# Changes to a nanobody against a clostridial DUF503 protein

The binder covered one face of a DUF503 domain-containing protein from Clostridia, made up of a helix, the loop after it and a neighbouring strand, with another helix at the rim. This surface offered hydrophobic side chains, scattered charges and exposed backbone. All structures and outcomes described here were computed, and none was measured.

Target sequence: MPFRCFEAAFVIPGAESLKDKRMVVRSVKDRIRSRFNVSVAESADNDKWQRCALCFAVAASDNASAERIKQDIIGFLGSEPRIEVTQIREGT

Starting nanobody (VHH): QVQLVESGGGLVQAGGSLRLSCAASGFTFPIIVMHWYRQAPGKEREWVAAISVGSGITHYADSVKGRFTISRDNAKNTVYLQMNSLKPEDTAVYYCNVRVLSSGGTITKYWGQGTQVTVSS

Backbone model:
């Protein structure tokens, strides 16, 4: 079945507090959900404001569509001015 | 070798227009997003606009919304910045920046050398 699971790790250079971090992360998650057919959650590895990661699960009608949605999400995150994406990790 | 070559800068009167180009070449990994930044003398470099390569989603700094348009030619691997209604405050060196996703999942940033835009009153 055509699935893509991945994690995006990023920093929030402008965040001066945990509250600032949470606001940016929530905003990014909401904008992702409104634009893409995807399930998104914060990674279990997040333990302080210094590390941010979002996990994604994409389901689509075929592998090409799932891959295209994945690449569009990665591009959207990379274009978001409040965050700086540092790594993409593939799920199994 | 990887290259980012900006062009289209120059001297223009307030109210005028310029179109900047940034041609990307030599990249072996996919470019996922292209940005424009600018830096005025004595100021920190500031973000101006971004375009995602796949979906074409655009973002703009508030100071340029409605005046600047970022666009991309997928076939030429080139990003453009159309700058209209230019103000003296837009005077800066404009830098192209690209984000590249390598095989290890690392996002790497590449910068051009910049092109000068000067807006006279």
């Amino acid at each position: 079945m055509p699935f893509r699971c991945f994690e995006a790790a990023f920093v929030i250079p402008g965040a001066e507090s945990l509250k600032d971090k949470r606001m940016v992360v929530r905003s990014v998650k909401d904008r992702i959900r409104s634009r893409f057919n995807v399930s998104v959650a914060e990674s279990a590895d997040n333990d302080k404001w210094q590390r941010c990661a979002l996990c994604f699960a994409v389901a689509a009608s075929d592998n090409a569509s799932a891959e295209r949605i994945k690449q569009d999400i990665i591009g959207f995150l990379g274009s978001e001015p409040r965050i700086e994406v540092t790594q993409i990790r593939e799920g199994t | 070798q990887v290259q980012l070559v900006e062009s289209g800068g120059g001297l223009v009167q307030a109210g005028g227009s310029l179109r900047l180009s940034c041609a990307a070449s030599g990249f072996t990994f996919p470019i996922i997003v292209m940005h424009w930044y600018r830096q005025a003398p004595g100021k920190e470099r500031e973000w101006v606009a971004a375009i995602s390569v796949g979906s074409g989603i655009t973002h703009y700094a508030d100071s340029v919304k409605g005046r600047f348009t970022i666009s991309r030619d997928n076939a030429k691997n080139t990003v453009y910045l159309q700058m209209n209604s230019l103000k003296p405050e837009d005077t800066a060196v404009y830098y192209c920046n690209v984000r590249v996703l390598s095989s290890g999942g690392t996002i790497t940033k590449y910068w051009g050398q910049g092109t000068q835009v000067t807006v006279s009153s």

Residues are numbered sequentially along each chain, without an antibody numbering scheme. At the start, the binder's CDR1 and CDR2 lay against the target helix from D72 to S79, and its framework residue W47 rested on target P81. CDR3 ran along the target strand from E84 to I88. Each mutant was made from the best design so far and compared with it, and every change named is in the binder.

## V33→T + I107→Q

The mutant V33→T + I107→Q ranked far lower. V33 in CDR1 had rested on target G78 and S79, while I107 in CDR3 had covered target V85 and T86 and paired with the T86 backbone. Both changes put polar groups at packed sites, but no reliable binding arrangement emerged, and neither could be blamed alone.

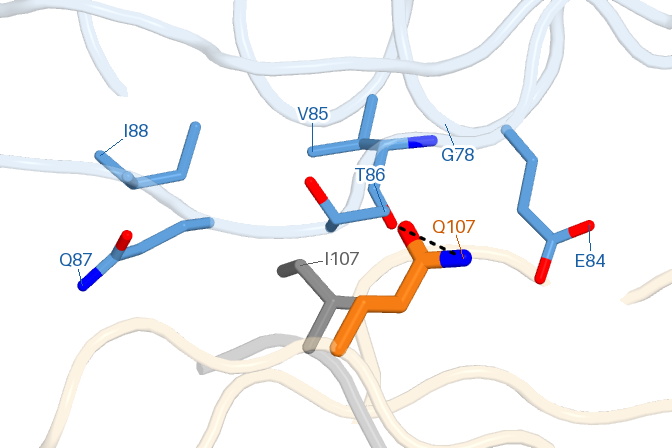
I107→Q near target V85 and T86, with the old side chain gray, the new one orange and target residues blue. These views use one predicted model apiece and draw its polar contacts as dashes; the text follows the consensus of the predictions, so the two can differ.

## S52→D

S52→D came out far behind in the prediction. The small CDR2 serine had sat against the target helix at G75, and with aspartate the complex could not be modelled with confidence. A carboxylate was probably hard to bury there, particularly near acidic target D72.

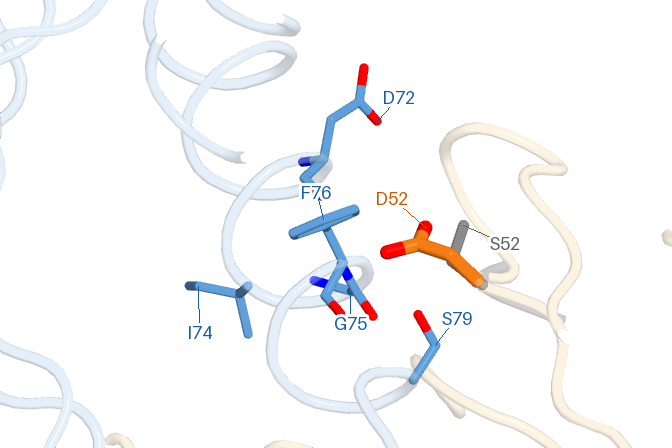
S52→D laid onto the earlier design's pose, beside target D72, G75 and F76.

## I107→L

With I107→L, the design ranked lower and its placement became uncertain. Leucine is as hydrophobic as isoleucine but branches farther from the backbone. Isoleucine's β-branch may have better supported the extended conformation that paired with target T86.

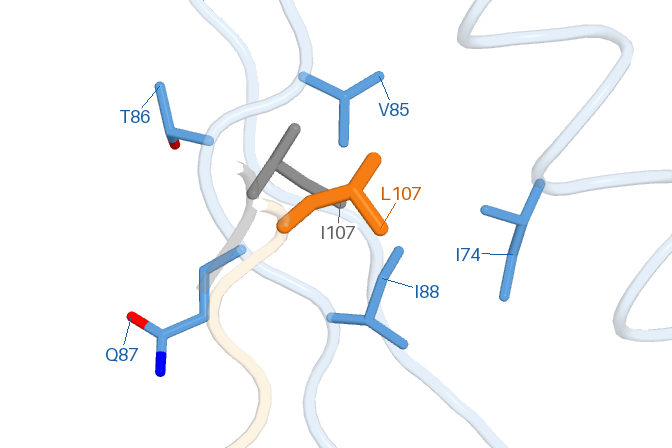
I107→L beside target V85 and T86.

## G104→Y + T106→S

G104→Y + T106→S ranked about level and was not kept. Both CDR3 positions had only grazed the target around Q87. Y104 made a backbone hydrogen bond to target Q87, while S106 stayed as marginal as the threonine, so the added bond brought no net predicted benefit.

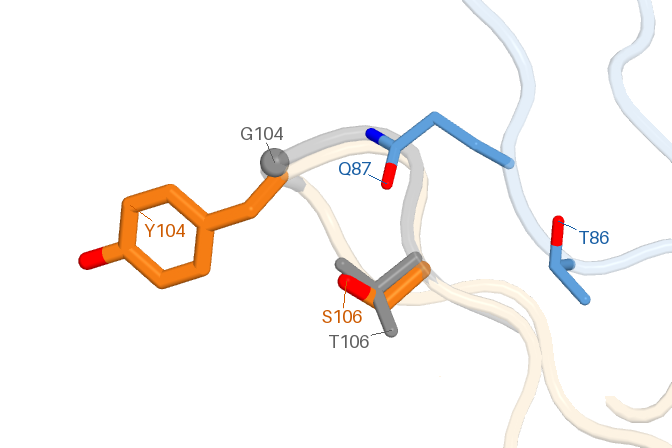
G104→Y + T106→S with target T86 and Q87.

## V100→S

V100→S came out ahead in the prediction and was carried forward. Neither side chain at this CDR3 position touched the target consistently, but neighbouring L101, already on target I88, now also reached target I74. The effect was probably indirect, through the shape of the loop.

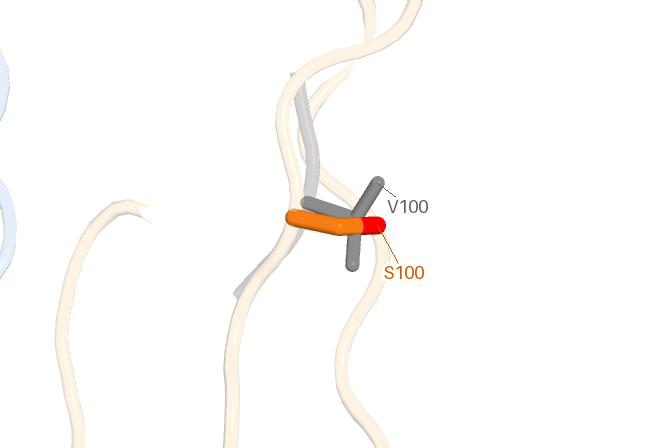
V100→S, with no target residue close enough to be drawn.

## G105→L

The G105→L mutant ranked far lower, with no dependable model of the complex. G105 in CDR3 had formed a backbone-to-backbone hydrogen bond with target I88. Glycine can adopt backbone angles that other residues resist, and the loop may have needed that freedom here.

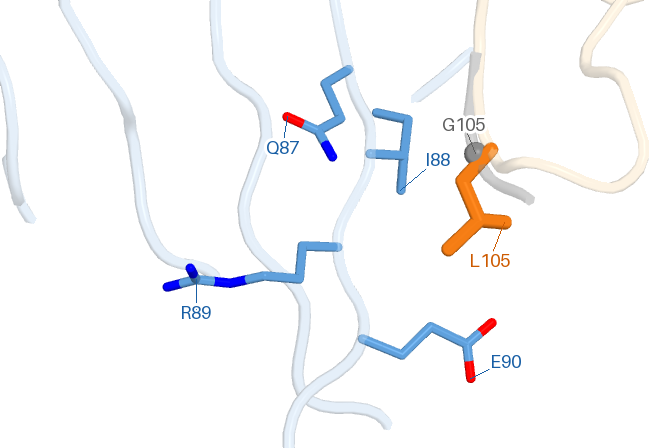
G105→L near target Q87, I88 and R89.

## L101→I + G105→Q

L101→I + G105→Q also fell far behind in the prediction, and its position on the target was unresolved. The pair altered the leucine that spanned target I74 and I88 and the glycine bonded to target I88. Losing glycine could have sufficed, given the previous mutant, so the effect of isoleucine remained unknown.

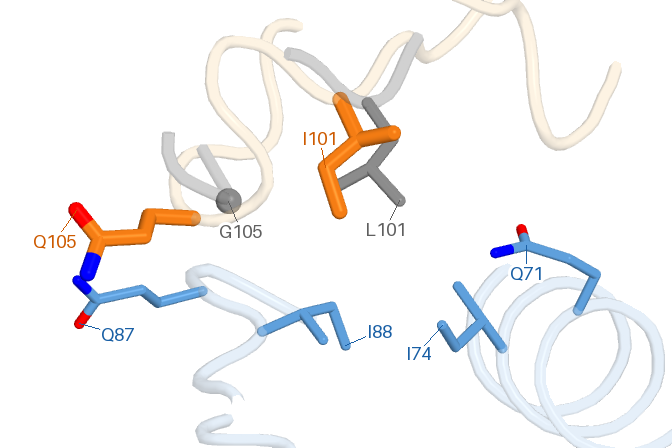
L101→I + G105→Q among target I74, Q87 and I88.

## I57→L

I57→L ranked lower. In the best design so far, this CDR2 isoleucine lay against target R35 and F76, whereas leucine kept only F76. Moving the branch apparently spoiled the fit to the arginine.

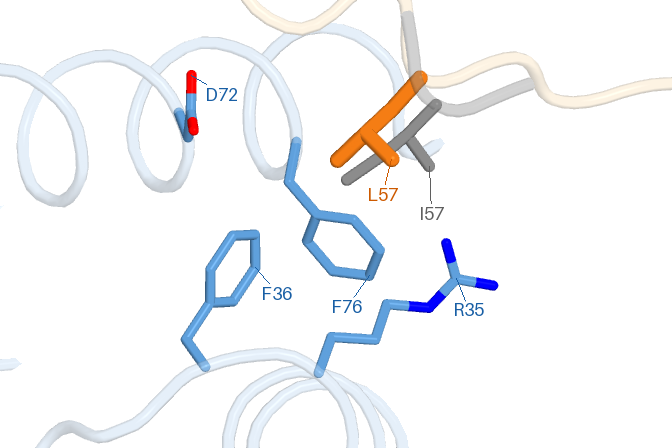
I57→L with target R35, F36 and F76.

## S52→G

S52→G came out behind in the prediction. The contact with target G75 disappeared, binder I57 left target R35 and F76, and binder L101 left target I74. These wider losses suggested that the small serine helped seat the binder on the helix.

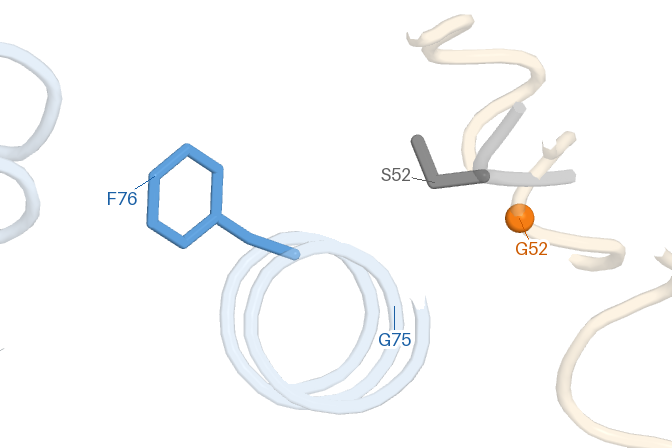
S52→G opposite target G75 and F76.

## G54→S + I107→V

The double mutant G54→S + I107→V ranked higher and became the best design so far. In CDR2, G54 had only brushed target D72, but serine hydrogen-bonded to it and leaned on target Q71. V107, still β-branched, preserved the contacts with target V85 and T86.

Binder S55 lost its backbone bond to target D72, and binder I57 slipped off target F76. The new serine bond was a plausible source of the gain, although neither change was tested alone.

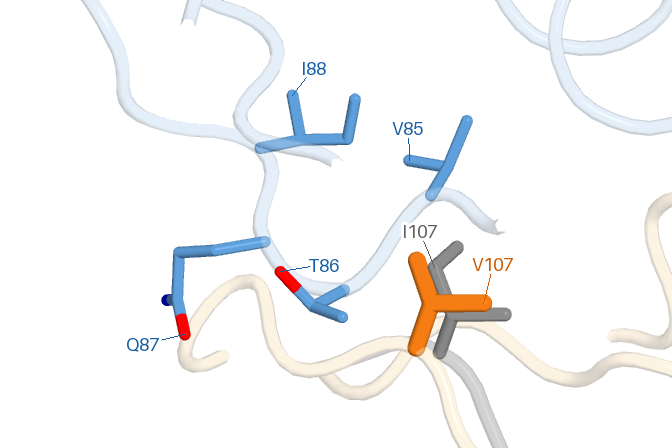
I107→V along target V85, T86, Q87 and I88.

## S54→A

S54→A ranked lower. Alanine still touched target Q71 but had no hydroxyl to offer target D72. A hydrogen bond that binder T106 had by then formed with target Q87 also vanished. The result supported a role for the serine hydroxyl beyond filling space.

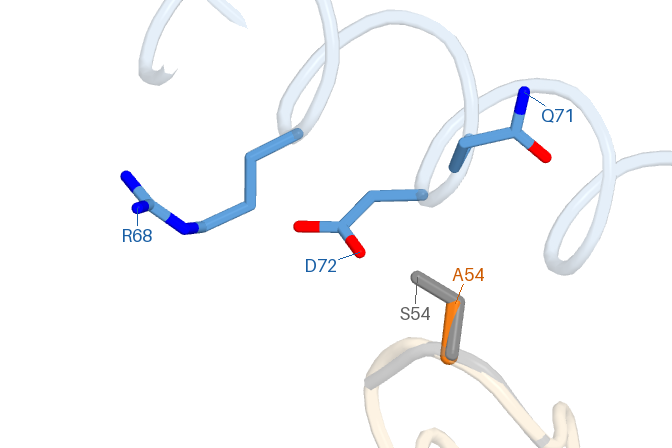
S54→A next to target Q71 and D72.

## S54→D + S55→M

S54→D + S55→M came out far behind in the prediction. D54 replaced the hydrogen bond to target D72 with a nearby negative charge, which probably repelled it. M55 lay against target F36 and D72, where serine had made little contact. However, binder I57 lost target R35, and binder G104 and G105 lost their backbone bonds to target Q87. The separate effects of the changes were unknown.

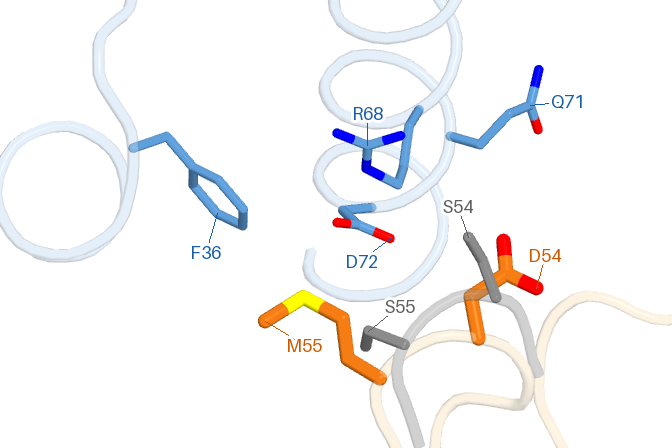
S54→D + S55→M near target F36, Q71 and D72.

## G105→Y

With G105→Y, the design ranked far lower. Tyrosine kept the backbone pairing with target I88 and added packing against target I88 and R89, while binder I32 reached target I74. Yet binder residues 104, 105 and 106 all lost their hydrogen bonds to target Q87. The extra packing seemed to come at the expense of the loop geometry that glycine allowed.

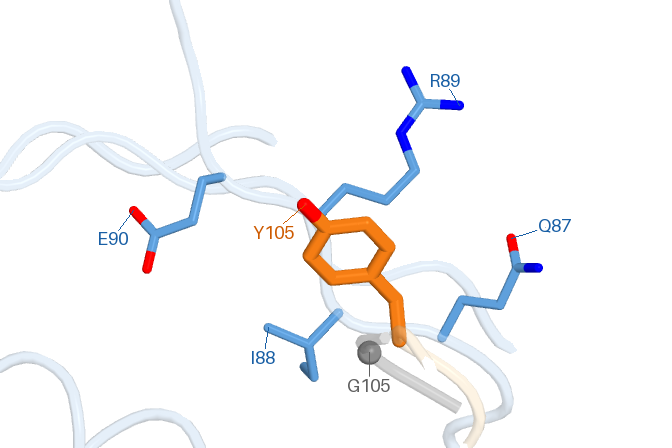
G105→Y beside target Q87, I88 and R89.

## S55→P + V107→Q

The prediction put S55→P + V107→Q far behind. Proline pressed more closely on target D72 than serine had. Q107 retained target V85 and the backbone bond to target T86 but no longer packed on T86, and binder G105 and T106 lost their bonds to target Q87. Either a stiffened CDR2 or the lost β-branch could have been responsible.

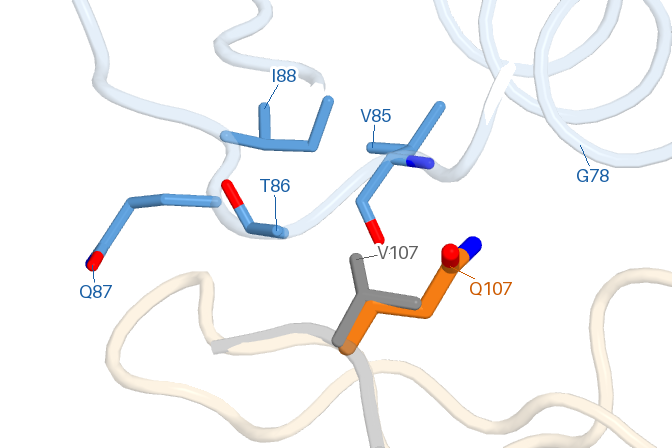
V107→Q with target V85, T86 and Q87.

## V107→L + T108→Q

V107→L + T108→Q ranked far lower. Like glutamine, L107 kept target V85 and the backbone pairing but lost side-chain contact with target T86. Position 108 made no lasting contact with either side chain. Binder G105 lost its bond to target Q87, though binder S54 gained one to the target Q71 backbone. The earlier single leucine mutant pointed to position 107, without clearing Q108.

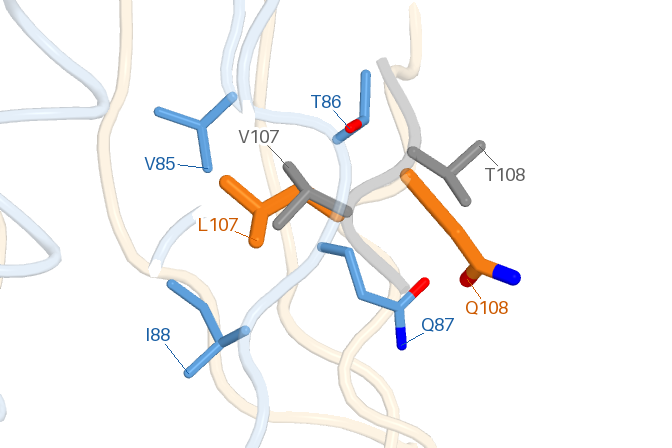
V107→L + T108→Q along target V85 to I88.

## G104→H

G104→H left the ranking essentially unchanged and was not adopted. Histidine made the same backbone hydrogen bond to target Q87 as glycine. Together with the earlier tyrosine, this suggested that a side chain here had room but little to grip.

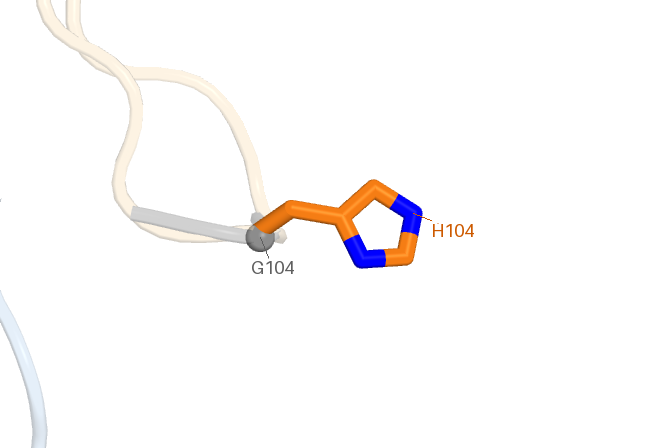
G104→H, with no target residue within drawing range.

## T106→G

T106→G came out behind in the prediction. Threonine's hydrogen bond to target Q87 gave way to glancing contact with target T86 and Q87, although binder I32 gained target I74. The missing hydroxyl and a looser backbone were both plausible causes.

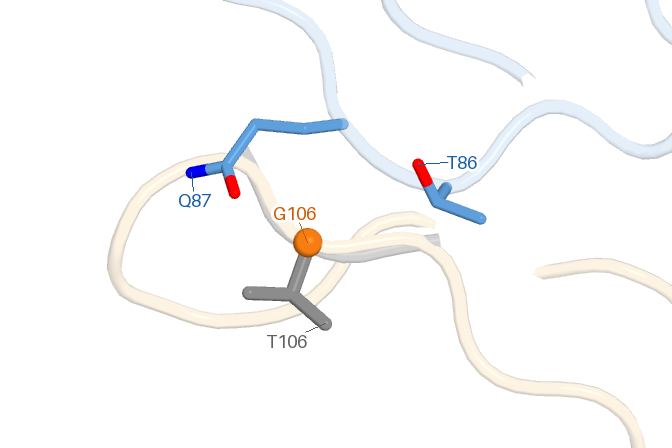
T106→G beside target T86 and Q87.

## S52→D with S54, S100 and V107 in place

Made in this later background, S52→D again ranked far lower. Serine had still rested on target G75, and aspartate again yielded no trustworthy arrangement. The intervening changes had apparently not made this site more hospitable to a charge.

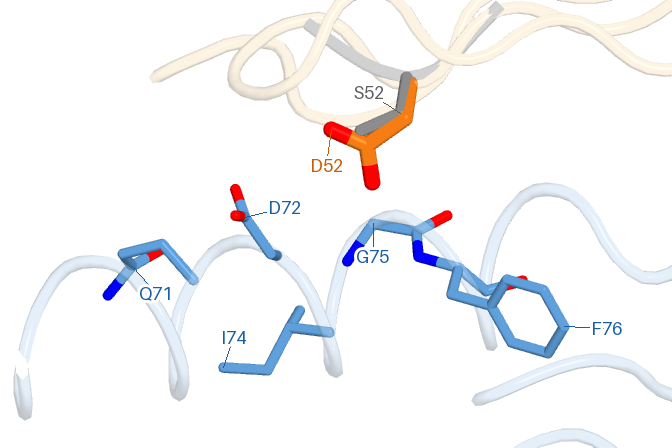
S52→D superimposed on the earlier design's pose, near target D72, G75 and F76.

## V33→A

V33→A ranked higher and was kept. Alanine maintained the contacts with target G78 and S79, while binder I32 gained target I74 and binder I57 regained target F76. The smaller side chain probably let CDR1 and CDR2 settle more closely around the helix.

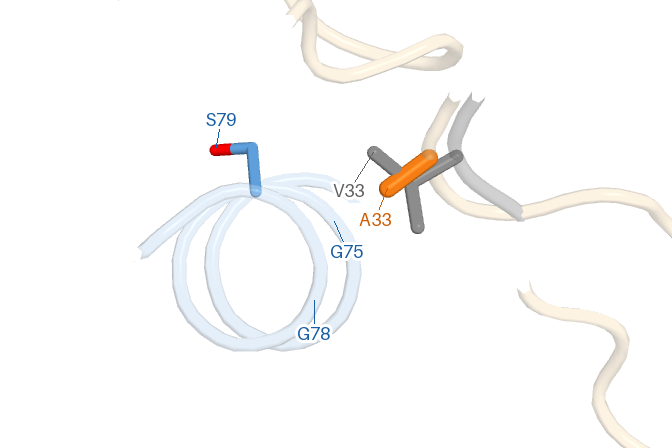
V33→A facing target G75, G78 and S79.

## The resulting design

The best design overall carried V33→A + G54→S + V100→S + I107→V. It came out far ahead of the start in the prediction, with a confidently modelled interface.

Final sequence: QVQLVESGGGLVQAGGSLRLSCAASGFTFPIIAMHWYRQAPGKEREWVAAISVSSGITHYADSVKGRFTISRDNAKNTVYLQMNSLKPEDTAVYYCNVRSLSSGGTVTKYWGQGTQVTVSS

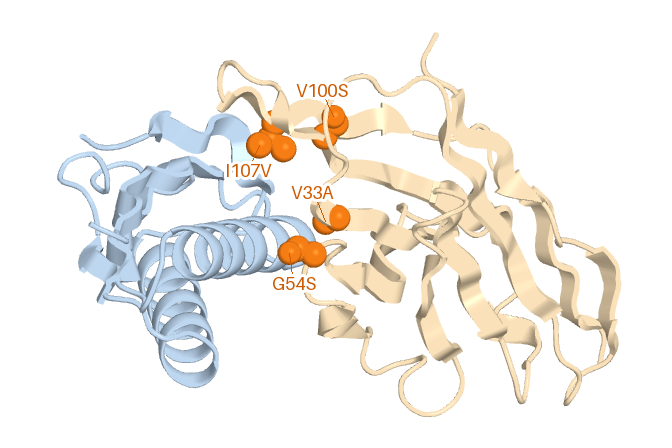
The whole final complex, with the target pale blue, the binder pale orange and side chains that differ from the start shown as orange spheres.

## What the predictions favored on this target

Against the target helix, the predictions favored small binder side chains: alanine at 33 over G78 and S79, serine at 52 over G75, and serine at 54 bonding to D72. Hydrophobic residues flanked them, with binder I57 on target R35 and F76 and binder L101 between target I74 and I88.

Along the target strand, they favored glycine at binder position 105, a hydroxyl at 106 for target Q87, and β-branched valine or isoleucine at 107 over target V85 and T86. Serine at 100 appeared to help indirectly, and 104 tolerated large rings.

Other binder contacts were never varied: H35 bonded to the target G78 backbone, H59 bonded to target R31 and S79, W47 covered target P81, and K109 formed a salt bridge with target E84.

The predictions argued against aspartate or glycine at binder position 52, leucine at 57 or 107, bulk at 105, and stripping the side-chain hydroxyl from 54 or 106. Aspartate at 54 and glutamine at 107 also looked unfavorable, though both were seen only alongside other changes.